Side-chain replacements in a minibinder against a CopG-family ribbon-helix-helix protein

The site on this target, a ribbon-helix-helix CopG domain-containing protein from Methanomicrobia, mixes greasy and charged chemistry on a mostly helical surface. A binder must cover exposed methionine, valine and phenylalanine side chains while accommodating the acids and bases beside them. All structures and binding outcomes described here are computational predictions, and none has been measured experimentally.

Target sequence: MEKIVEIGLRESLLRDLDSIAIHFGVTKERWIKETIIKALRSEKARDKIMKVVSEEYMDGKIEFEDMIELIGIENAKKIRAVVGGAKRSFEEEGLHA

Starting binder sequence: SNDDLEKEAEMLVHLFAFVLQKDILRKLSETSNAEFIKSTSSSRPLGKYKEYTFYFEYKVDGKIKTFRVILIADKKGKVVKATIYEL

Predicted complex (target, then binder):
Amino acid sequence: MEKIVEIGLRESLLRDLDSIAIHFGVTKERWIKETIIKALRSEKARDKIMKVVSEEYMDGKIEFEDMIELIGIENAKKIRAVVGGAKRSFEEEGLHA
Amino acid sequence: SNDDLEKEAEMLVHLFAFVLQKDILRKLSETSNAEFIKSTSSSRPLGKYKEYTFYFEYKVDGKIKTFRVILIADKKGKVVKATIYEL
């Protein structure tokens, strides 16, 4: 199941994207999606995305299944393990309430 | 590659630390006006593990409060021990 993310873009950027889409013979939406996919292969972008998704998951704003849709099951499992382990360590280590 | 595996392990340890950073902030905020200021980190080898040291700096009711967090992780980035010191 695909999860939809909405972002606001300035009109000048949208016009540039229209021009790019015409140049490449694709829709704006396809070009954006493919560009995001390329960026996700970048190590720095991946680290940032993993951090953002971790924050959303630990705050309960998204579920494990949502993470699978956003970043794939391998990364979702890693985040679930990290978040779970960190919370357990925090409870056990002794910042006592 | 070996470099890629090491970079992933480091990223996972930093995510673990980030969760702790947020949990500490949440705990401090229960009784105080607290905000996170900055984090620094370093690491060193420790046999088959790697030891990461993080310093988290917060401003708590106008005063600086620092925590030292030590994470022992395996080569895959799984944290096997976490210790939190209030300085």

The 87-residue binder meets the target mainly through its first helix, with further contacts from its third and fourth strands. Every replacement is in the binder. Each design is built on and compared with the reference, the best design so far, which is initially the starting sequence.

Design 1 is K7D+M11I+L15I+F16Y, all in the first helix. In the reference, K7 pairs with target E43, M11 lies against target D47 and M50, L15 against target M50 and K51, and F16 across target V82, G85, A86 and S89. The calculation strongly disfavors the combination. No reliable complex emerges; placing an acid near target E43 and two beta-branched residues in a helix could both contribute.

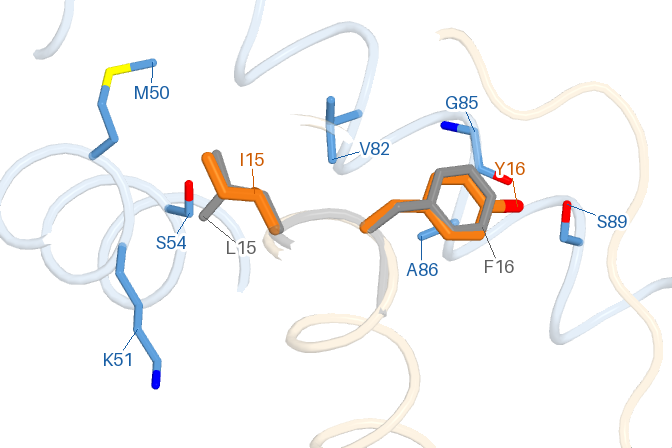
L15I and F16Y superimposed on the reference pose near target M50, K51 and V82, with old side chains gray, new ones orange and target residues blue. Here and below, any dashes link polar atoms that lie close in one sampled model; the text follows the consensus of the predictions, so the two can differ.

Design 2, M11L+L12D+I24V+A82I, alters M11 along with L12, which touches target V82, I24, which touches target F90 and L95, and A82, which grazes target S89 and E93. Binding is predicted to weaken sharply, and the binder's placement is uncertain. Putting a charge against a valine is one plausible cost.

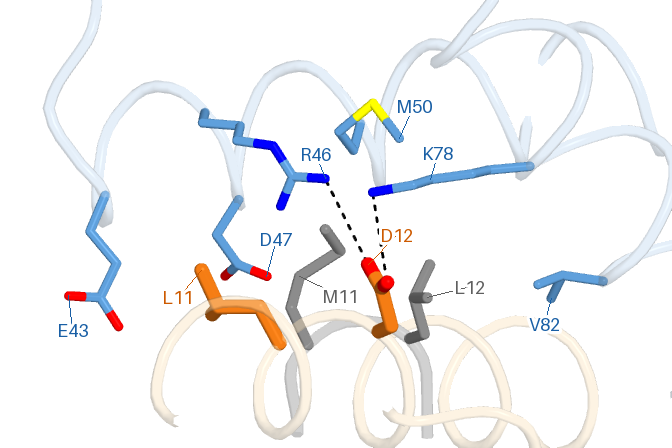
M11L and L12D near target D47, M50, K78 and V82.

Design 3, F16L+I84E, replaces the ring over target G85 and a strand isoleucine that contacts target F90 and E93. It is far inferior by the score and yields no dependable pose. Leucine may cover less surface, and glutamate could be repelled by target E93.

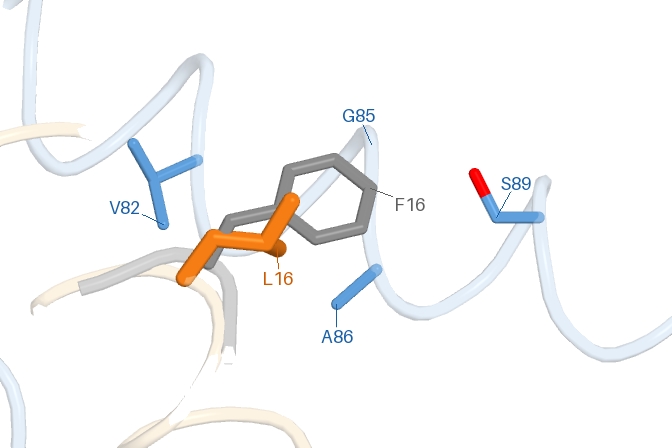
F16L beside target V82, G85, A86 and S89.

Design 4 is F16L+V19L+D23M+R26L. Besides F16, it changes V19, which rests on target M58, V83 and A86, D23, which lies against target F90, and R26, which has no steady partner. The set is predicted to be very damaging. L19 and M23 reach more target residues, but L16 loses target S89, and the binder's M11 and L15 both leave target M50. Extra bulk in mid-helix may displace the neighboring turns.

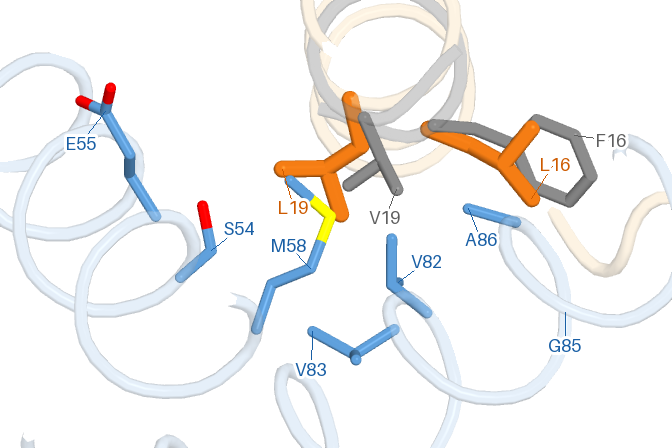
V19L and F16L near target S54, M58, V82 and A86.

Design 5, L15H+F16W, changes the adjacent residues that cover target M50 and K51 and target G85 and A86, respectively. It is predicted to impair binding severely. The model cannot settle on a pose; histidine may be too polar here, or tryptophan too large.

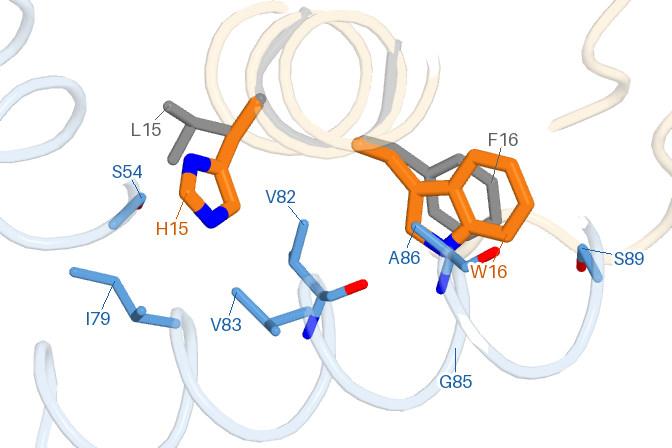
L15H and F16W overlaid on the reference pose near target S54, V82 and G85.

Design 6, F16V+A82H, changes the same phenylalanine and the strand alanine at the fringe of target S89 and E93. The calculation disfavors it heavily and finds no credible arrangement. Valine is probably too short to span the ring's patch, although histidine may add to the loss.

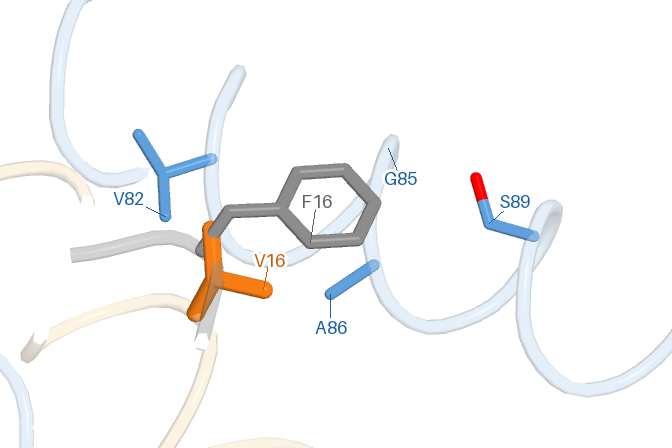
F16V facing target V82, G85, A86 and S89.

In design 7, L15M+L20G, the leucines replaced are those on target M50 and K51 and on target A86 and F90. Predicted binding is much weaker, with no well-defined complex. Glycine removes a nonpolar side chain and tends to destabilize helices, making it a likely contributor.

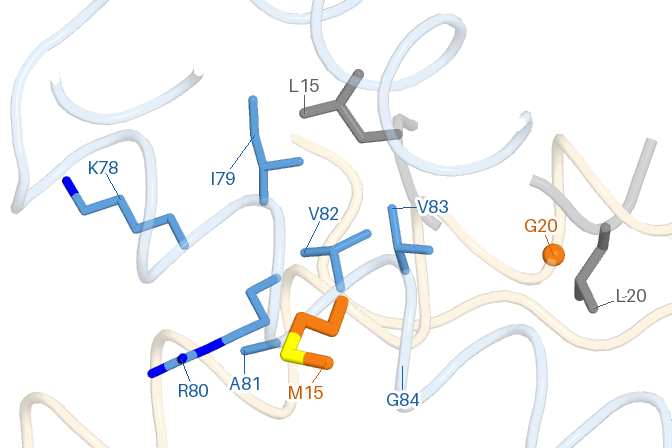
L15M and L20G overlaid on the reference pose, with target I79, V82 and V83.

Design 8, L15H+F18R+L20I+T83I, alters both leucines again, together with F18, which lies on target K51 and E55, and T83, which brushes target E93. It is greatly inferior by the score. With no trustworthy pose, the cause is unresolved, though arginine could be unwelcome near target K51.

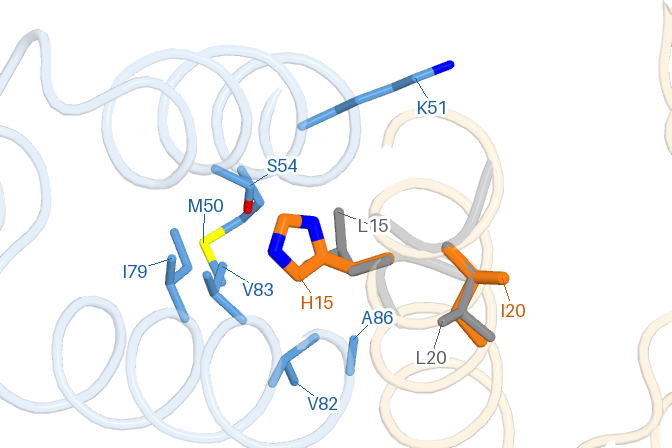
L15H and L20I overlaid on the reference pose near target M50, K51 and A86.

Design 9 is E8A+V19I+L20F+A82V. E8 forms salt bridges with target R46 and K78, V19 and L20 both meet target A86, and A82 is peripheral. The calculation disfavors it by a wide margin and leaves the pose undetermined. Alanine cannot form the bridges, and the larger helix residues may crowd the interface.

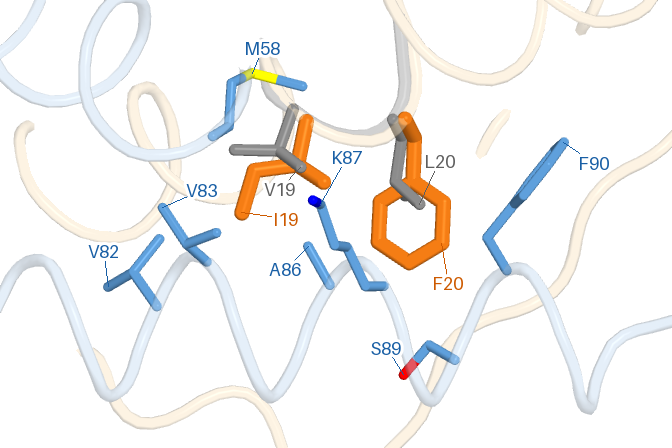
V19I and L20F overlaid on the reference pose near target M58, A86 and F90.

Design 10, D23Y+T83A, replaces the aspartate against target F90 and the threonine at the edge of target E93. It is predicted to improve binding greatly and becomes the reference. Y23 contacts target M58, K87 and F90, while A83 remains marginal. Elsewhere, target V82 trades the binder's L12 for L15, and the binder's F18 leaves target E55. A ring probably suits this nonpolar patch better than a carboxylate, which is costly to strip of water.

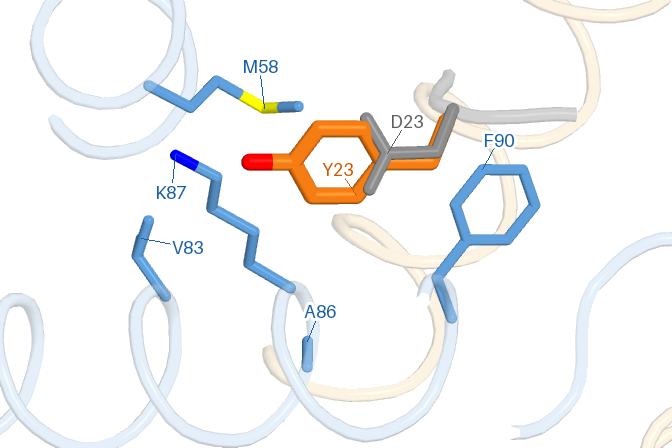
D23Y among target M58, K87 and F90.

Design 11, E8D+L15I+F16M+E86K, changes the bridging E8, the L15 and F16 that now share target V82, and E86, which skims target H96 and A97. It is predicted to be highly damaging, and no clear binding mode remains. Three established contacts change at once, so their costs cannot be separated.

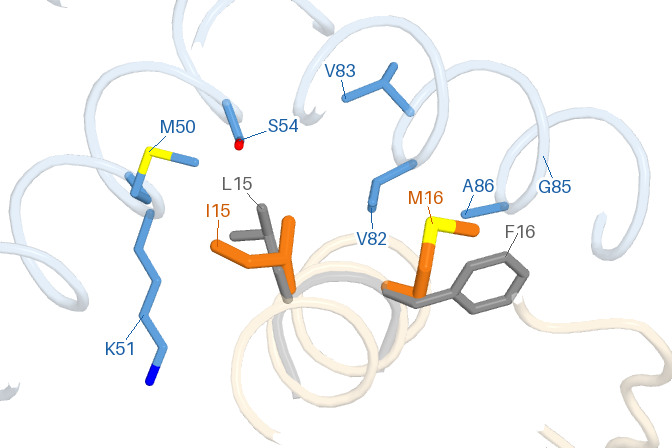
L15I and F16M overlaid on the reference pose near target M50, V82 and G85.

Design 12 is E8R+V19A+I24L+I84V. E8 pairs with target R46 and K78, V19 sits on target M58, V83 and A86, and both isoleucines touch target F90. The calculation strongly disfavors it. R8 brings a like charge close to target K78, and A19 retains only target M58. L24 stays on target F90, whereas V84 moves to target L95 and gains a backbone hydrogen bond with target H96. Repulsion and lost packing probably outweigh that bond.

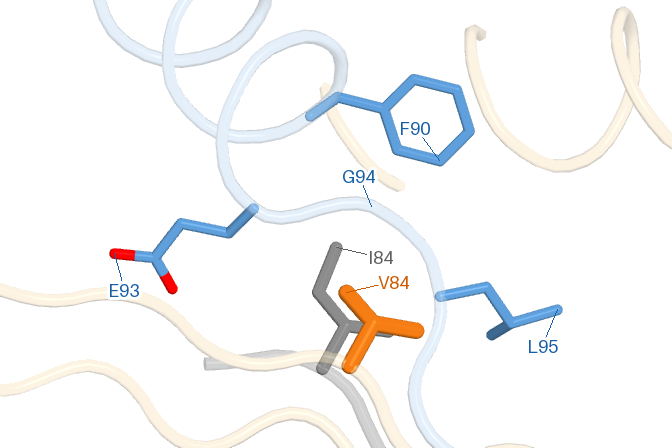
I84V near target F90, E93 and L95.

Design 13, E8Q+L20I+K22A+R26K, changes E8, the leucine on target A86 and F90, and two bases: K22, paired with target E55, and R26, now paired with target D59. Binding is predicted to weaken markedly. I20 and K26 keep their partners, but Q8 exchanges salt bridges for a hydrogen bond to target K78, and A22 touches only target M58. The lost charge pairs are a likely explanation.

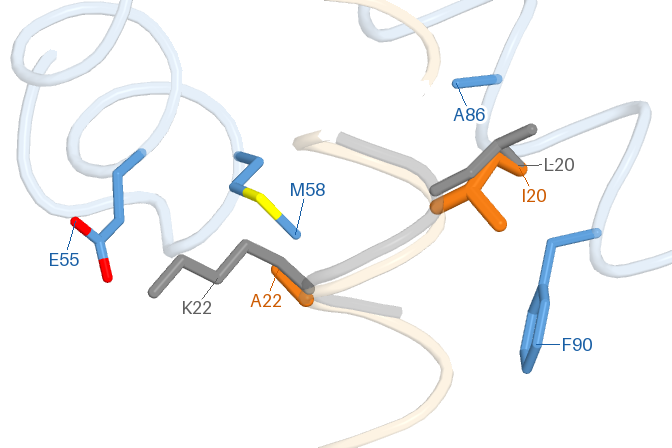
L20I and K22A near target E55, M58, A86 and F90.

Design 14, R26K+A83T, replaces the arginine paired with target D59 and restores threonine near target E93. The pair is predicted to be tolerated, with essentially no change, and the reference stays. Lysine keeps the salt bridge and threonine makes little contact. This suggests that D23Y supplied most of the gain in design 10.

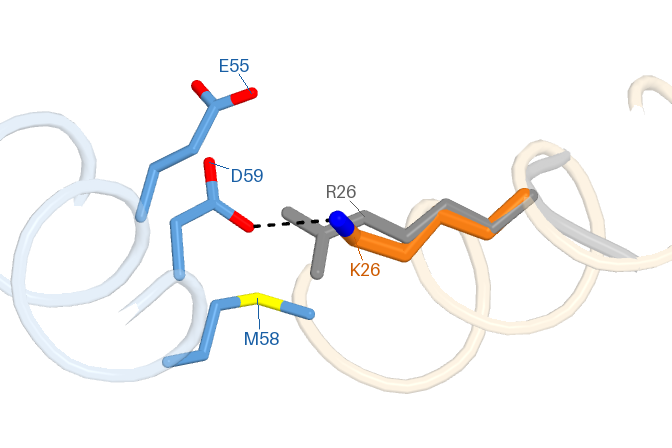
R26K near target E55, M58 and D59.

Design 15, R26F+K27E, replaces the same arginine and a lysine lying against target F90. It is inferior by the score. F26 only grazes target M58 and D59, while E27 touches target F90 and L95. Losing the bridge and making this end of the helix more negative may both matter.

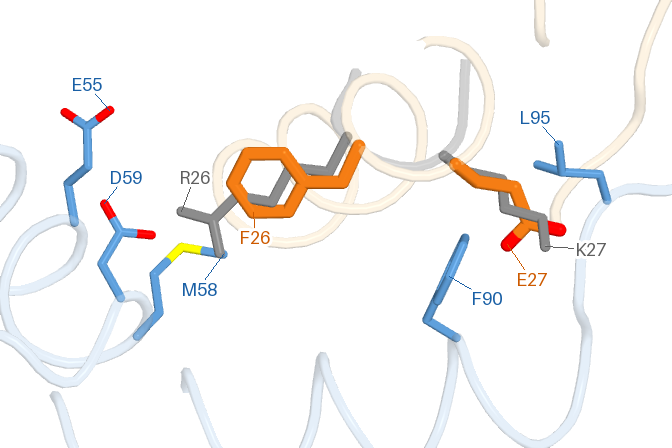
K27E and R26F near target M58, D59, F90 and L95.

Design 16, M11I+E86H, changes the methionine on target M50 and the glutamate loosely adjoining target H96 and A97. It is predicted to impair binding greatly, and the pose becomes unreliable. Isoleucine may fit this helix position poorly, but there are no dependable contacts to explain so large a loss.

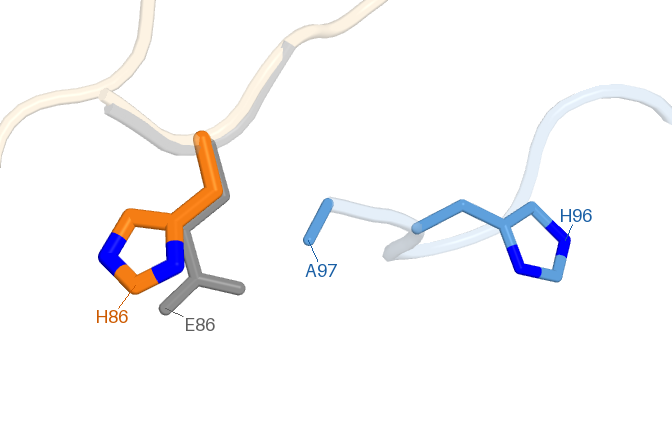
E86H overlaid on the reference pose beside target H96 and A97.

Design 17 is M11F+F16Y+Y23L+Y85I. M11 touches target M50, F16 spans target V82, G85, A86 and S89, Y23 covers target M58, K87 and F90, and Y85 brushes target H96. The combination is predicted to be advantageous and becomes the reference. F11 reaches target D47 as well as M50. Y16 keeps the ring's contacts and adds hydrogen bonds to target S89 and the backbone of target G85. L23 retains the tyrosine's partners, and I85 has no steady contact. The new bonds and broader coverage may explain the gain, though no replacement is isolated. F16Y also appeared in design 1, so a poor combination need not condemn each member.

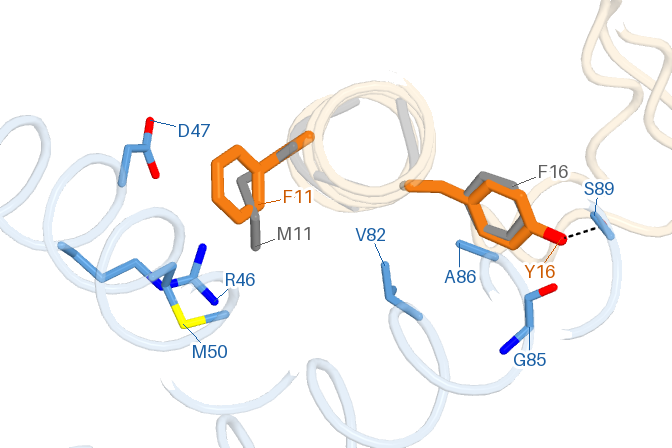
F16Y and M11F near target D47, M50, G85 and S89.

Design 18, L12F+I84T, replaces a leucine now against target K78 and the isoleucine on target F90 and E93. It is predicted to weaken binding. F12 adds target M50, but T84 has no lasting contact, and the binder's Y16 loses both packing and hydrogen bonding to target S89. The added contact apparently fails to offset these losses.

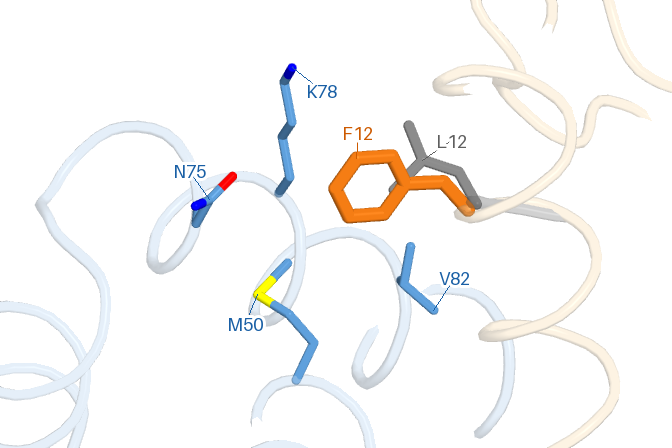
L12F near target M50, K78 and V82.

Design 19, E8D+F67N, changes the glutamate bridging target R46 and K78 and the strand phenylalanine on target L95. The calculation disfavors it. D8 holds no steady contact, and N67 only grazes target L95. Aspartate seems too short despite its charge, and asparagine probably covers a leucine poorly.

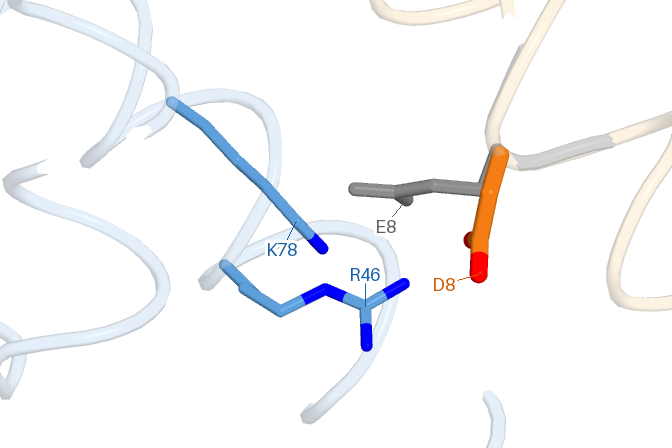
E8D near target R46 and K78.

The best design overall is design 17, which carries M11F+F16Y+D23L+T83A+Y85I relative to the start. It is far superior to the start by the score, and its interface is modeled with confidence.

Final binder sequence: SNDDLEKEAEFLVHLYAFVLQKLILRKLSETSNAEFIKSTSSSRPLGKYKEYTFYFEYKVDGKIKTFRVILIADKKGKVVKAAIIEL

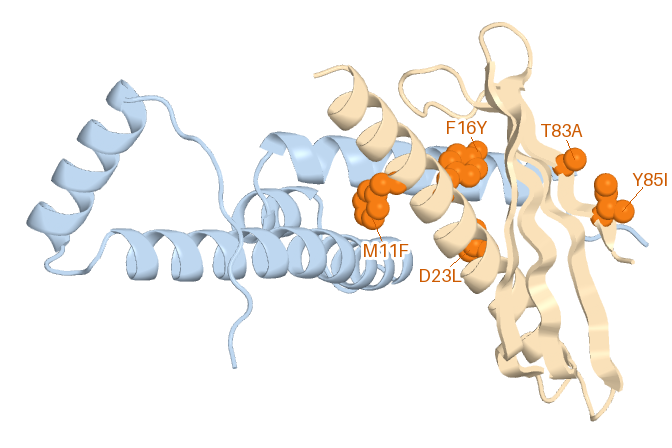
The final complex, with the target pale blue, the binder pale orange and side chains that differ from the start as orange spheres.

The predictions favor a nonpolar helix face with complementary charges at its ends. On the binder, they favor phenylalanine at 11 over target M50, leucine at 15 against target K51 and V82, and a phenyl ring at 16 over target G85, where tyrosine can also bond to target S89. V19 and L20 fit around target A86, and position 23 suits leucine or tyrosine against target M58, K87 and F90. I24, F67 and I84 complete the cover over target F90 and L95. The favored charges are glutamate at 8 for target R46 and K78, lysine at 22 for target E55, and arginine or lysine at 26 for target D59.

The calculations argue against aspartate at 23, against shortening, neutralizing or reversing E8, and against polar residues at 67 or 84. Every design altering L15, V19 or L20, or placing anything but phenylalanine or tyrosine at 16, is disfavored. Because all designs combine replacements, these preferences for individual positions remain inferences.